The starting design was a nanobody that met its target, nuclear transport factor 2, with all three complementarity-determining regions (CDRs) and part of its framework.

Target sequence: MGSATRPAPESAWIDASCLTWEGQQFQGKAAIVEKLSSLPFQKIQHSITAQDHQPTPDSCIISMVVGQLKADEDPIMGFHQMFLLKNINDAWVCTNDMFRLALHNFG

Starting nanobody: QLQLVESGGGLVQAGGSMRLSCAASGSSDDFSNGWHRQAPGKQRELVAAILDDFPIYDDSVKGRFTISRDNTKNTVYLQMNSLKVEDTAVYYCARGELLIFGIEQYWGQGTQVTVSS

Here is the predicted structure of the unmutated complex.
Amino acid sequence: MGSATRPAPESAWIDASCLTWEGQQFQGKAAIVEKLSSLPFQKIQHSITAQDHQPTPDSCIISMVVGQLKADEDPIMGFHQMFLLKNINDAWVCTNDMFRLALHNFG
Amino acid sequence: QLQLVESGGGLVQAGGSMRLSCAASGSSDDFSNGWHRQAPGKQRELVAAILDDFPIYDDSVKGRFTISRDNTKNTVYLQMNSLKVEDTAVYYCARGELLIFGIEQYWGQGTQVTVSS
Repeated sequence: MGSATRPAPESAWIDASCLTWEGQQFQGKAAIVEKLSSLPFQKIQHSITAQDHQPTPDSCIISMVVGQLKADEDPIMGFHQMFLLKNINDAWVCTNDMFRLALHNFG
Repeated sequence: QLQLVESGGGLVQAGGSMRLSCAASGSSDDFSNGWHRQAPGKQRELVAAILDDFPIYDDSVKGRFTISRDNTKNTVYLQMNSLKVEDTAVYYCARGELLIFGIEQYWGQGTQVTVSS
């Protein structure tokens, strides 16, 4: 089980970025950073069970991540996450991110 | 924490070859591995990256440099052939890792490559 700190720096996003978190959409770097910073936990740990990557015709990467997370003292929960990543000026940035808890996970 | 250690740099004559190595310790949750370089007075630029088995090269090195990955050693290589004086730079390895809150990039300390005429 790995650990993650809150949240990736603003440089991980651009003004065109879009995050959907449990069905709620956030548009733009500022809104995304504000949403991720407001999540109601102090510590989160995660473990990636599987990930897949595909190049797009326009030189981006689609990434699918399936894993488990533990926020504070809550029970371990599964999650699914999908990213669109683009390399801009010597850095990978996330232009799209969709996150959902996996409500039907089995241990 | 993930740590990246470069090796293989040094002085080489123009037209020569050199192989850089980047060994990683720690997490295995990466999506990309890459090499970047910074020449004196210039901004750091991407040289090559590999995503699983898919390599990407800057146009200035395509056909001369080859990026490869040995997953059993958690090591990424940059084979540099037909080196030119303009390839002189500090070369940094980098790794991108996907996290719940986006992507995080890690950098090595850099290794000097000097190509003499």

Residues are numbered sequentially along each chain, not by an antibody scheme. In CDR3, I100 and F101 lay against a largely hydrophobic target patch that included W21, L36, L39 and I44. Side chains from all three CDRs gathered around target W92, while framework residues H36, R44 and L46 made polar contacts with target D90. All structures and binding changes described here are computational predictions, not experimental observations.

## Variant 1: D29R+L98N

The starting design served as the first baseline. Its D29, in CDR1, touched target I48, and L98, in CDR3, rested on target F83 and L85. With both replaced, predicted binding was much weaker, and the mutations were dropped. No reliable pose emerged, but a polar asparagine probably suited leucine's hydrophobic surroundings poorly.

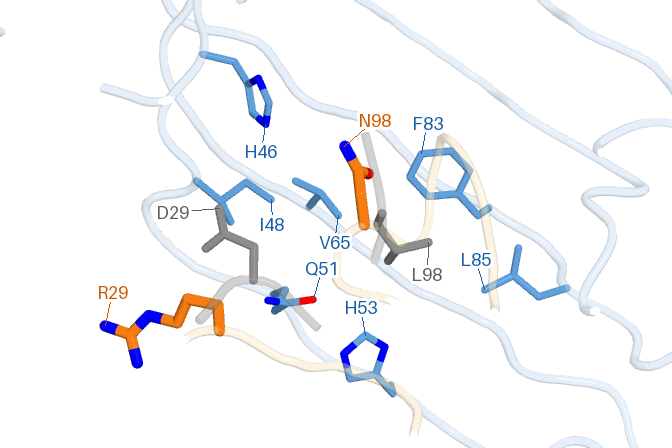
L98N and D29R are laid onto the starting pose near target I48, F83 and L85, with old side chains gray, new ones orange and target residues blue. In every panel, a dashed line is a polar contact in that particular model; only those that persist from model to model count as bonds in the text.

## Variant 2: F54L+L98W+Q105I

F54 in CDR2 touched target P55, L98 lay on target F83 and L85, and Q105 in CDR3 packed against target W92 and hydrogen-bonded to its backbone. Predicted binding weakened, so the baseline stayed. The variant could not be placed with confidence. Tryptophan may have been too bulky, and isoleucine cannot form a side-chain hydrogen bond.

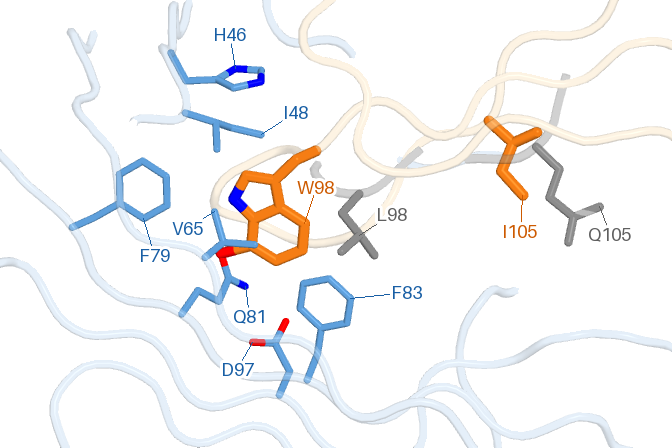
L98W and Q105I are shown with target residues including V65, F79 and F83.

## Variant 3: D29K+I103V

D29 contacted target I48, and I103 in CDR3 contacted target W92. Predicted binding was essentially unchanged, and neither mutation was kept. K29 added a hydrogen bond to the backbone of target I48, while V103 touched target A12, W92 and V93. Both the charge reversal and the shorter side chain appeared tolerable.

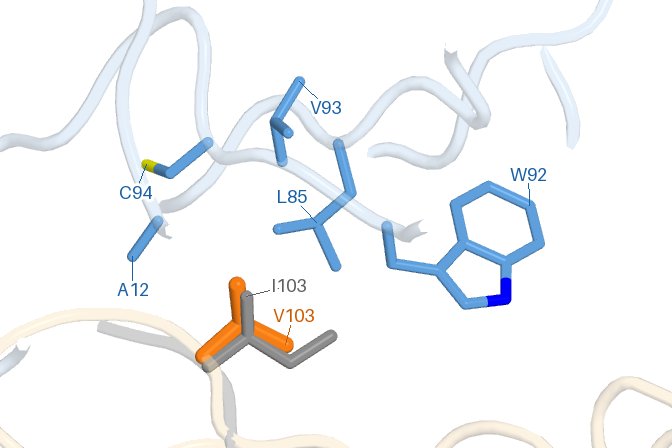
I103V is shown with target A12, W92 and V93.

## Variant 4: L98R+G102L

In CDR3, L98 sat on target F83 and L85, while G102 only grazed target W13 and F83. The pair was rejected for much weaker predicted binding. Without a dependable pose the cause was uncertain, although a charge on a hydrophobic surface and the loss of glycine's flexibility were both plausible.

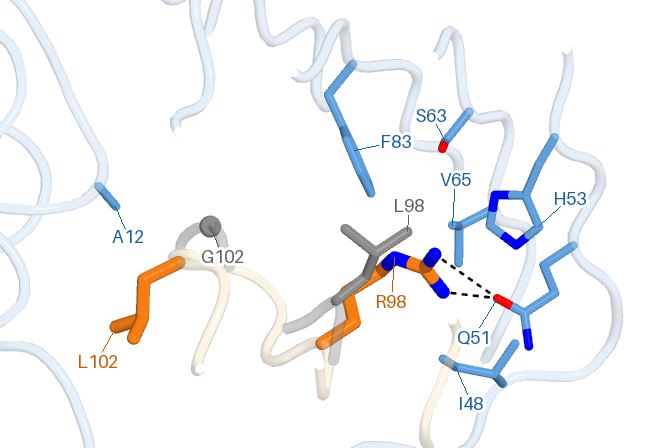
L98R and G102L appear with target I48, V65 and F83.

## Variant 5: D29T+F54W+I100Y

D29 and F54 touched target I48 and P55, respectively. I100 nestled among target W21, I44, H46, L69, F79 and F99, with a backbone hydrogen bond to target Q81. Predicted binding became much weaker, and the baseline stood. The pose was unresolved, but either enlarged aromatic side chain could have crowded its site.

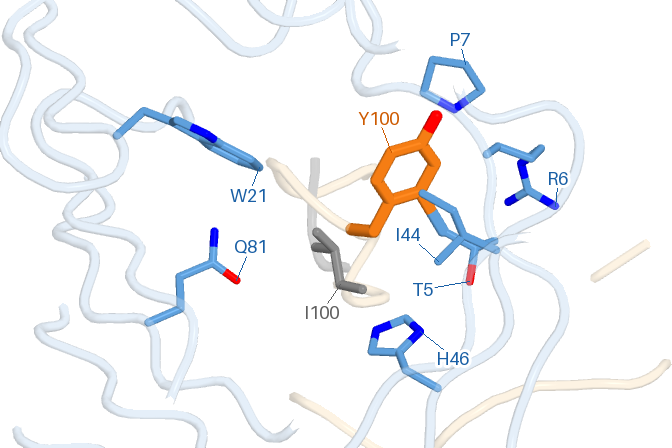
I100Y is shown with target W21, I44, H46 and Q81.

## Variant 6: S32G+I100L+I103N

S32 in CDR1 hydrogen-bonded to target W92, I103 leaned on the same tryptophan, and I100 occupied the hydrophobic patch. The variant had weaker predicted binding and was set aside. No trustworthy pose was obtained, though two of the mutations may have loosened the hold on target W92.

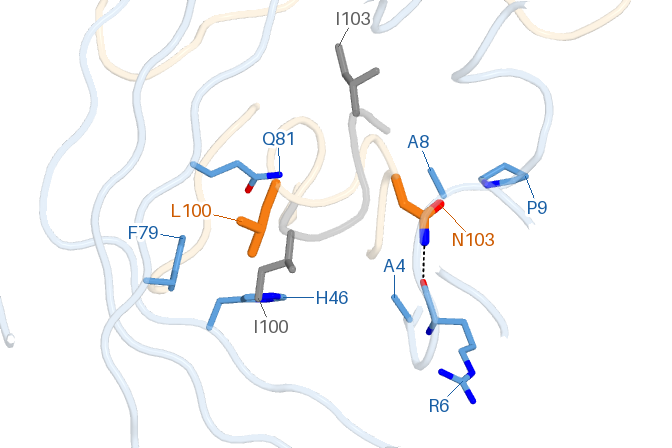
I100L and I103N appear with target H46, F79 and Q81.

## Variant 7: D29N+I100L

D29 lay against target I48, and I100 sat in the patch around target I44. Predicted binding was stronger, and this variant became the baseline.

N29 still touched target I48. L100 kept most of isoleucine's contacts, including the backbone hydrogen bond, but exchanged target W21 for T5. Nearby, binder L99 gained target A8 and binder L98 lost target L85. Leucine branches farther from the backbone and may have fitted better, although removing the charge at position 29 could also have helped. The result suggested that I100L alone did not explain variant 6.

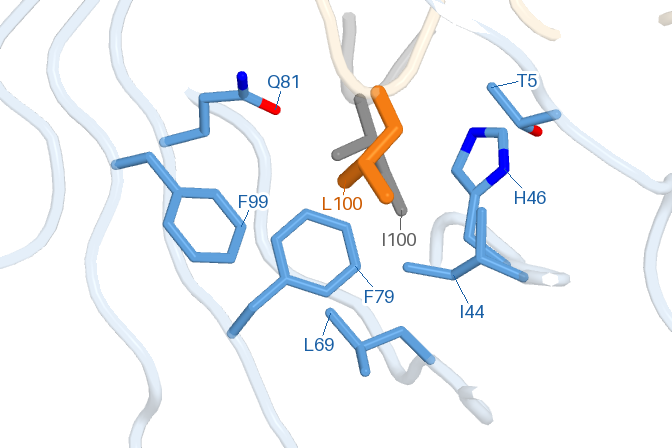
I100L is shown with target T5, I44, H46 and F99.

## Variant 8: F31M+S32L

In the new baseline, F31 in CDR1 touched target I61, L85 and W92, and S32 hydrogen-bonded to that tryptophan. Predicted binding hardly moved, so the baseline was retained. M31 touched target H53 instead, while L32 gave up the hydrogen bond but covered target I61 and W92. Leucine may have replaced some of the packing lost with phenylalanine.

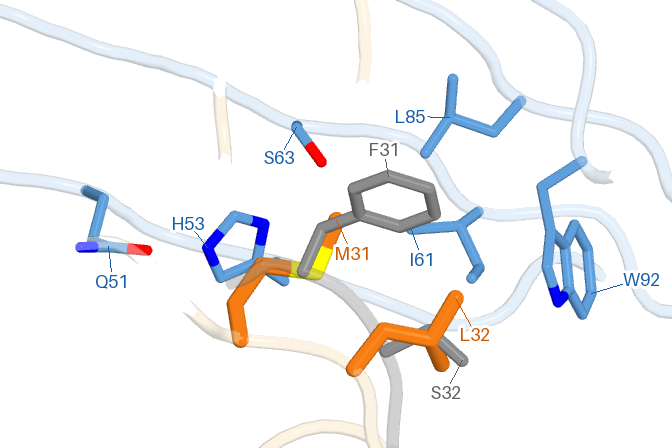
F31M and S32L appear with target H53, I61, L85 and W92.

## Variant 9: L98D+F101N+I103L

L98 touched target F83, F101 lay among target residues including L36, L39 and F41, and I103 contacted target L85, W92 and V93. Much weaker predicted binding ruled this combination out. Its pose was uncertain, but turning two hydrophobic contact residues polar, one of them charged, probably cost more than the conservative I103L.

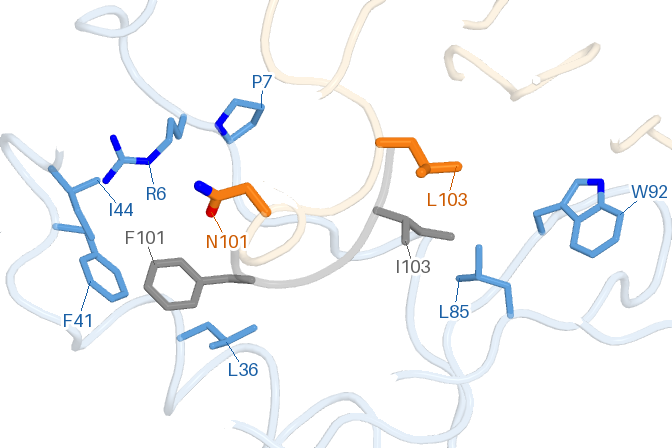
F101N and I103L are shown with target L36, F41, L85 and W92.

## Variant 10: L51F+F54L

In CDR2, L51 touched target I61 and F54 touched target P55. Swapping the two side chains made predicted binding much stronger, and both mutations were carried forward.

The pose shifted. F51 spanned target H53, I61, L85 and W92, and L54 lay along target H53, Q54 and P55. Binder F31 moved from target I61 and L85 to V65 and F83, while framework L46 reached target W92. The broad ring at position 51 probably covered these strand residues more fully than leucine had, though its contribution was not separated from that of F54L.

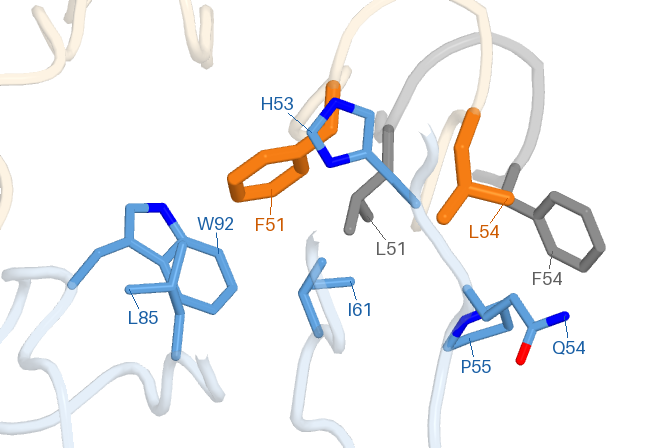
L51F and F54L appear with target H53, P55, I61 and W92.

## Variant 11: I56R+L100H

I56 in CDR2 rested on target I61 and W92. L100 now touched target P7, F41 and I44, with backbone hydrogen bonds to target T5, R6 and Q81. Predicted binding was weaker, and the pair was discarded. In a shifted pose, R56 lost target W92, and H100 kept only target I44 while forming a backbone hydrogen bond to target H46. The polar replacements likely sacrificed hydrophobic packing.

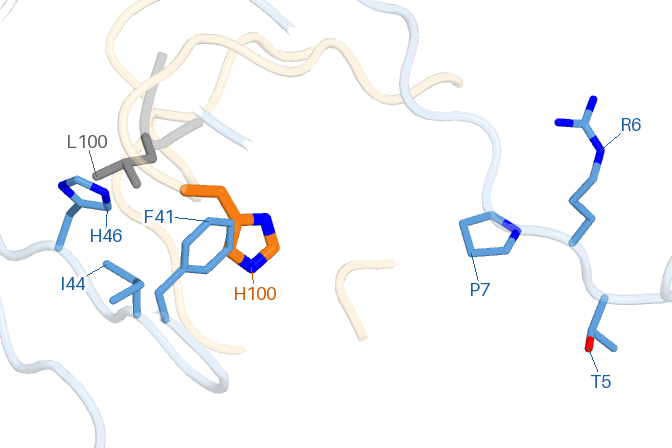
L100H is shown with target P7, F41, I44 and H46.

## Variant 12: A49F+F51W

A49 in CDR2 made only glancing contact with target W92, while F51 covered target H53, I61, L85 and W92. Enlarging both left predicted binding much weaker, so neither was kept. F49 reached target W92, but W51 lost target L85 and W92 in favor of Q54 and P55. Binder F31 and L46 lost contacts too, suggesting that the added bulk displaced existing packing.

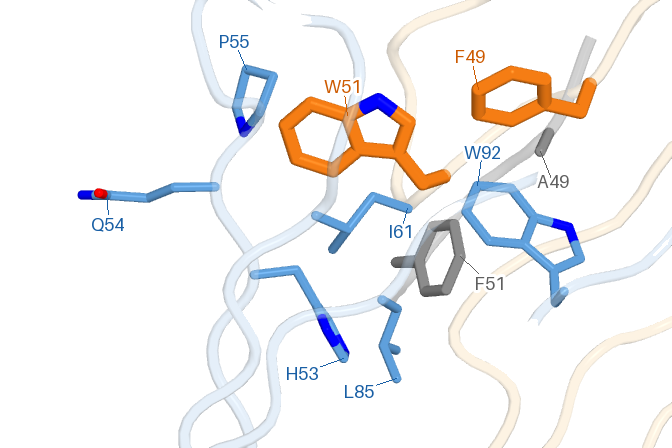
F51W and A49F appear with target H53, I61, L85 and W92.

## Variant 13: D30V+F31I+G96L

Neither D30 in CDR1 nor G96 in CDR3 touched the target consistently, whereas F31 contacted target H53, V65 and F83. Predicted binding strengthened, and all three mutations entered the baseline.

V30 made a backbone hydrogen bond to target Q51, I31 retained target H53 and F83, and L96 met target W92. Binder N29 gained hydrogen bonds to target H46, although L100 lost its backbone hydrogen bonds. A resettled CDR1 and extra cover for the tryptophan may both have contributed.

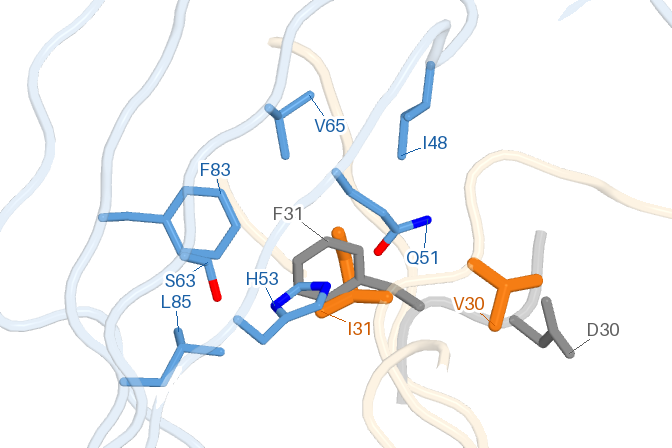
F31I and D30V are shown with target Q51, H53, V65 and F83.

## Variant 14: N29Y+L54E

N29 now hydrogen-bonded to the side chain of target H46 and the backbones of target H46 and I48. L54 lay along target H53, Q54 and P55. Predicted binding was much weaker, leaving the baseline in place. Y29 kept its bond to target I48 but lost target H46, and E54 made no lasting contact. Either loss could have mattered.

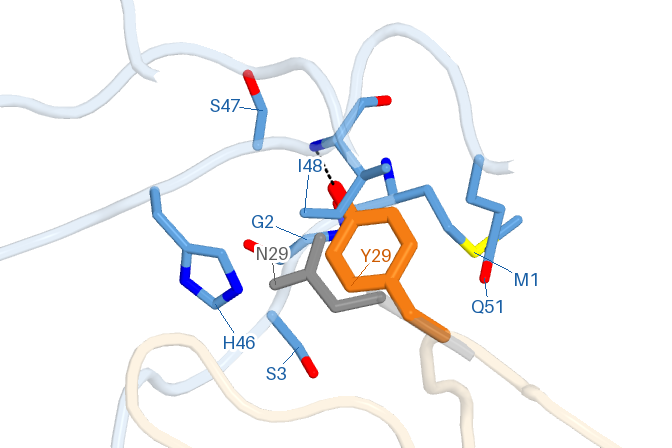
N29Y appears with target H46, S47 and I48.

## Variant 15: S28F+L54Y

S28 in CDR1 just brushed target M1, and L54 contacted target H53, Q54 and P55. Predicted binding stayed about level, and the mutations were not adopted. F28 packed against target M1, while Y54 retained only target P55. The gain at one site may have offset the loss at the other.

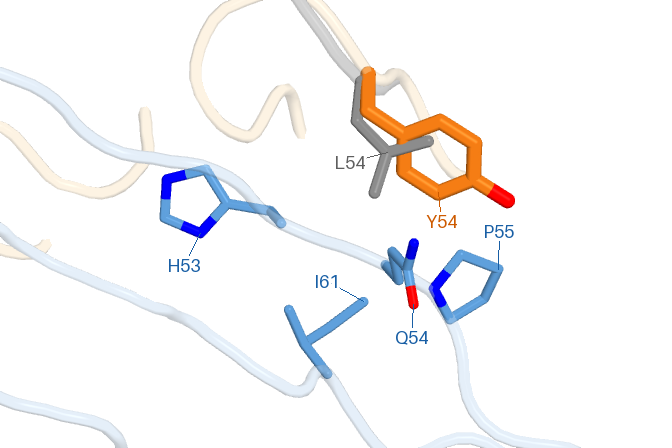
L54Y is shown with target H53, Q54 and P55.

## Variant 16: N29I+L54Q

N29 held target H46 and I48 through hydrogen bonds, and L54 covered target H53 through P55. Replacing them gave weaker predicted binding, so the baseline remained. I29 preserved the packing but no hydrogen bonds, and Q54 touched only target P55. Tyrosine had shown the same reduced contact in variant 15, so the lost bonds or glutamine's polarity seemed likelier causes.

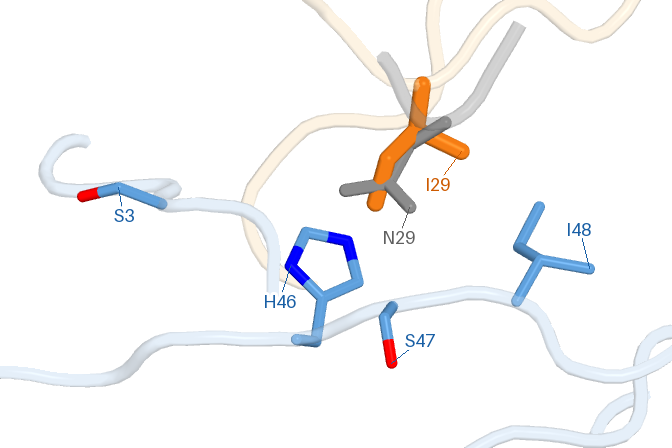
N29I appears with target H46, S47 and I48.

## The final design

The best design was variant 13, carrying D29N+D30V+F31I+L51F+F54L+G96L+I100L. Its predicted binding was much stronger than that of the starting nanobody, and its interface was modelled with confidence.

Final sequence: QLQLVESGGGLVQAGGSMRLSCAASGSSNVISNGWHRQAPGKQRELVAAIFDDLPIYDDSVKGRFTISRDNTKNTVYLQMNSLKVEDTAVYYCARLELLLFGIEQYWGQGTQVTVSS

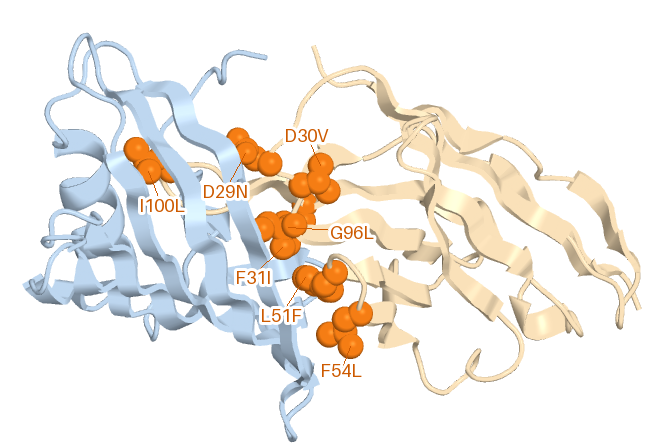
The final complex shows the target in pale blue, the binder in pale orange and the side chains that differ from the start as orange spheres.

## What the target wants from a binder

The predictions favor hydrophobic cover around target W92, supplied by binder L46, F51, I56, L96 and I103, with L54 extending the contact to target P55. They also favor nonpolar side chains at binder positions 31 and 98, facing target F83, and at 100 and 101, facing target W21, L36, L39 and I44. Polar contacts complete the modelled interface: a small hydrogen-bonding residue at binder position 29 for target H46 and I48, framework H36 and R44 for target D90, and a salt bridge from binder E104 to target R6.

Because mutations came in groups, rules for single positions remain inferences. With that caution, the predictions argue against polar or charged residues at binder positions 56, 98, 100 and 101, glutamate or glutamine at 54, and tryptophan at 51, 54 or 98. They favor hydrophobic side chains sized to their sites over bulk alone.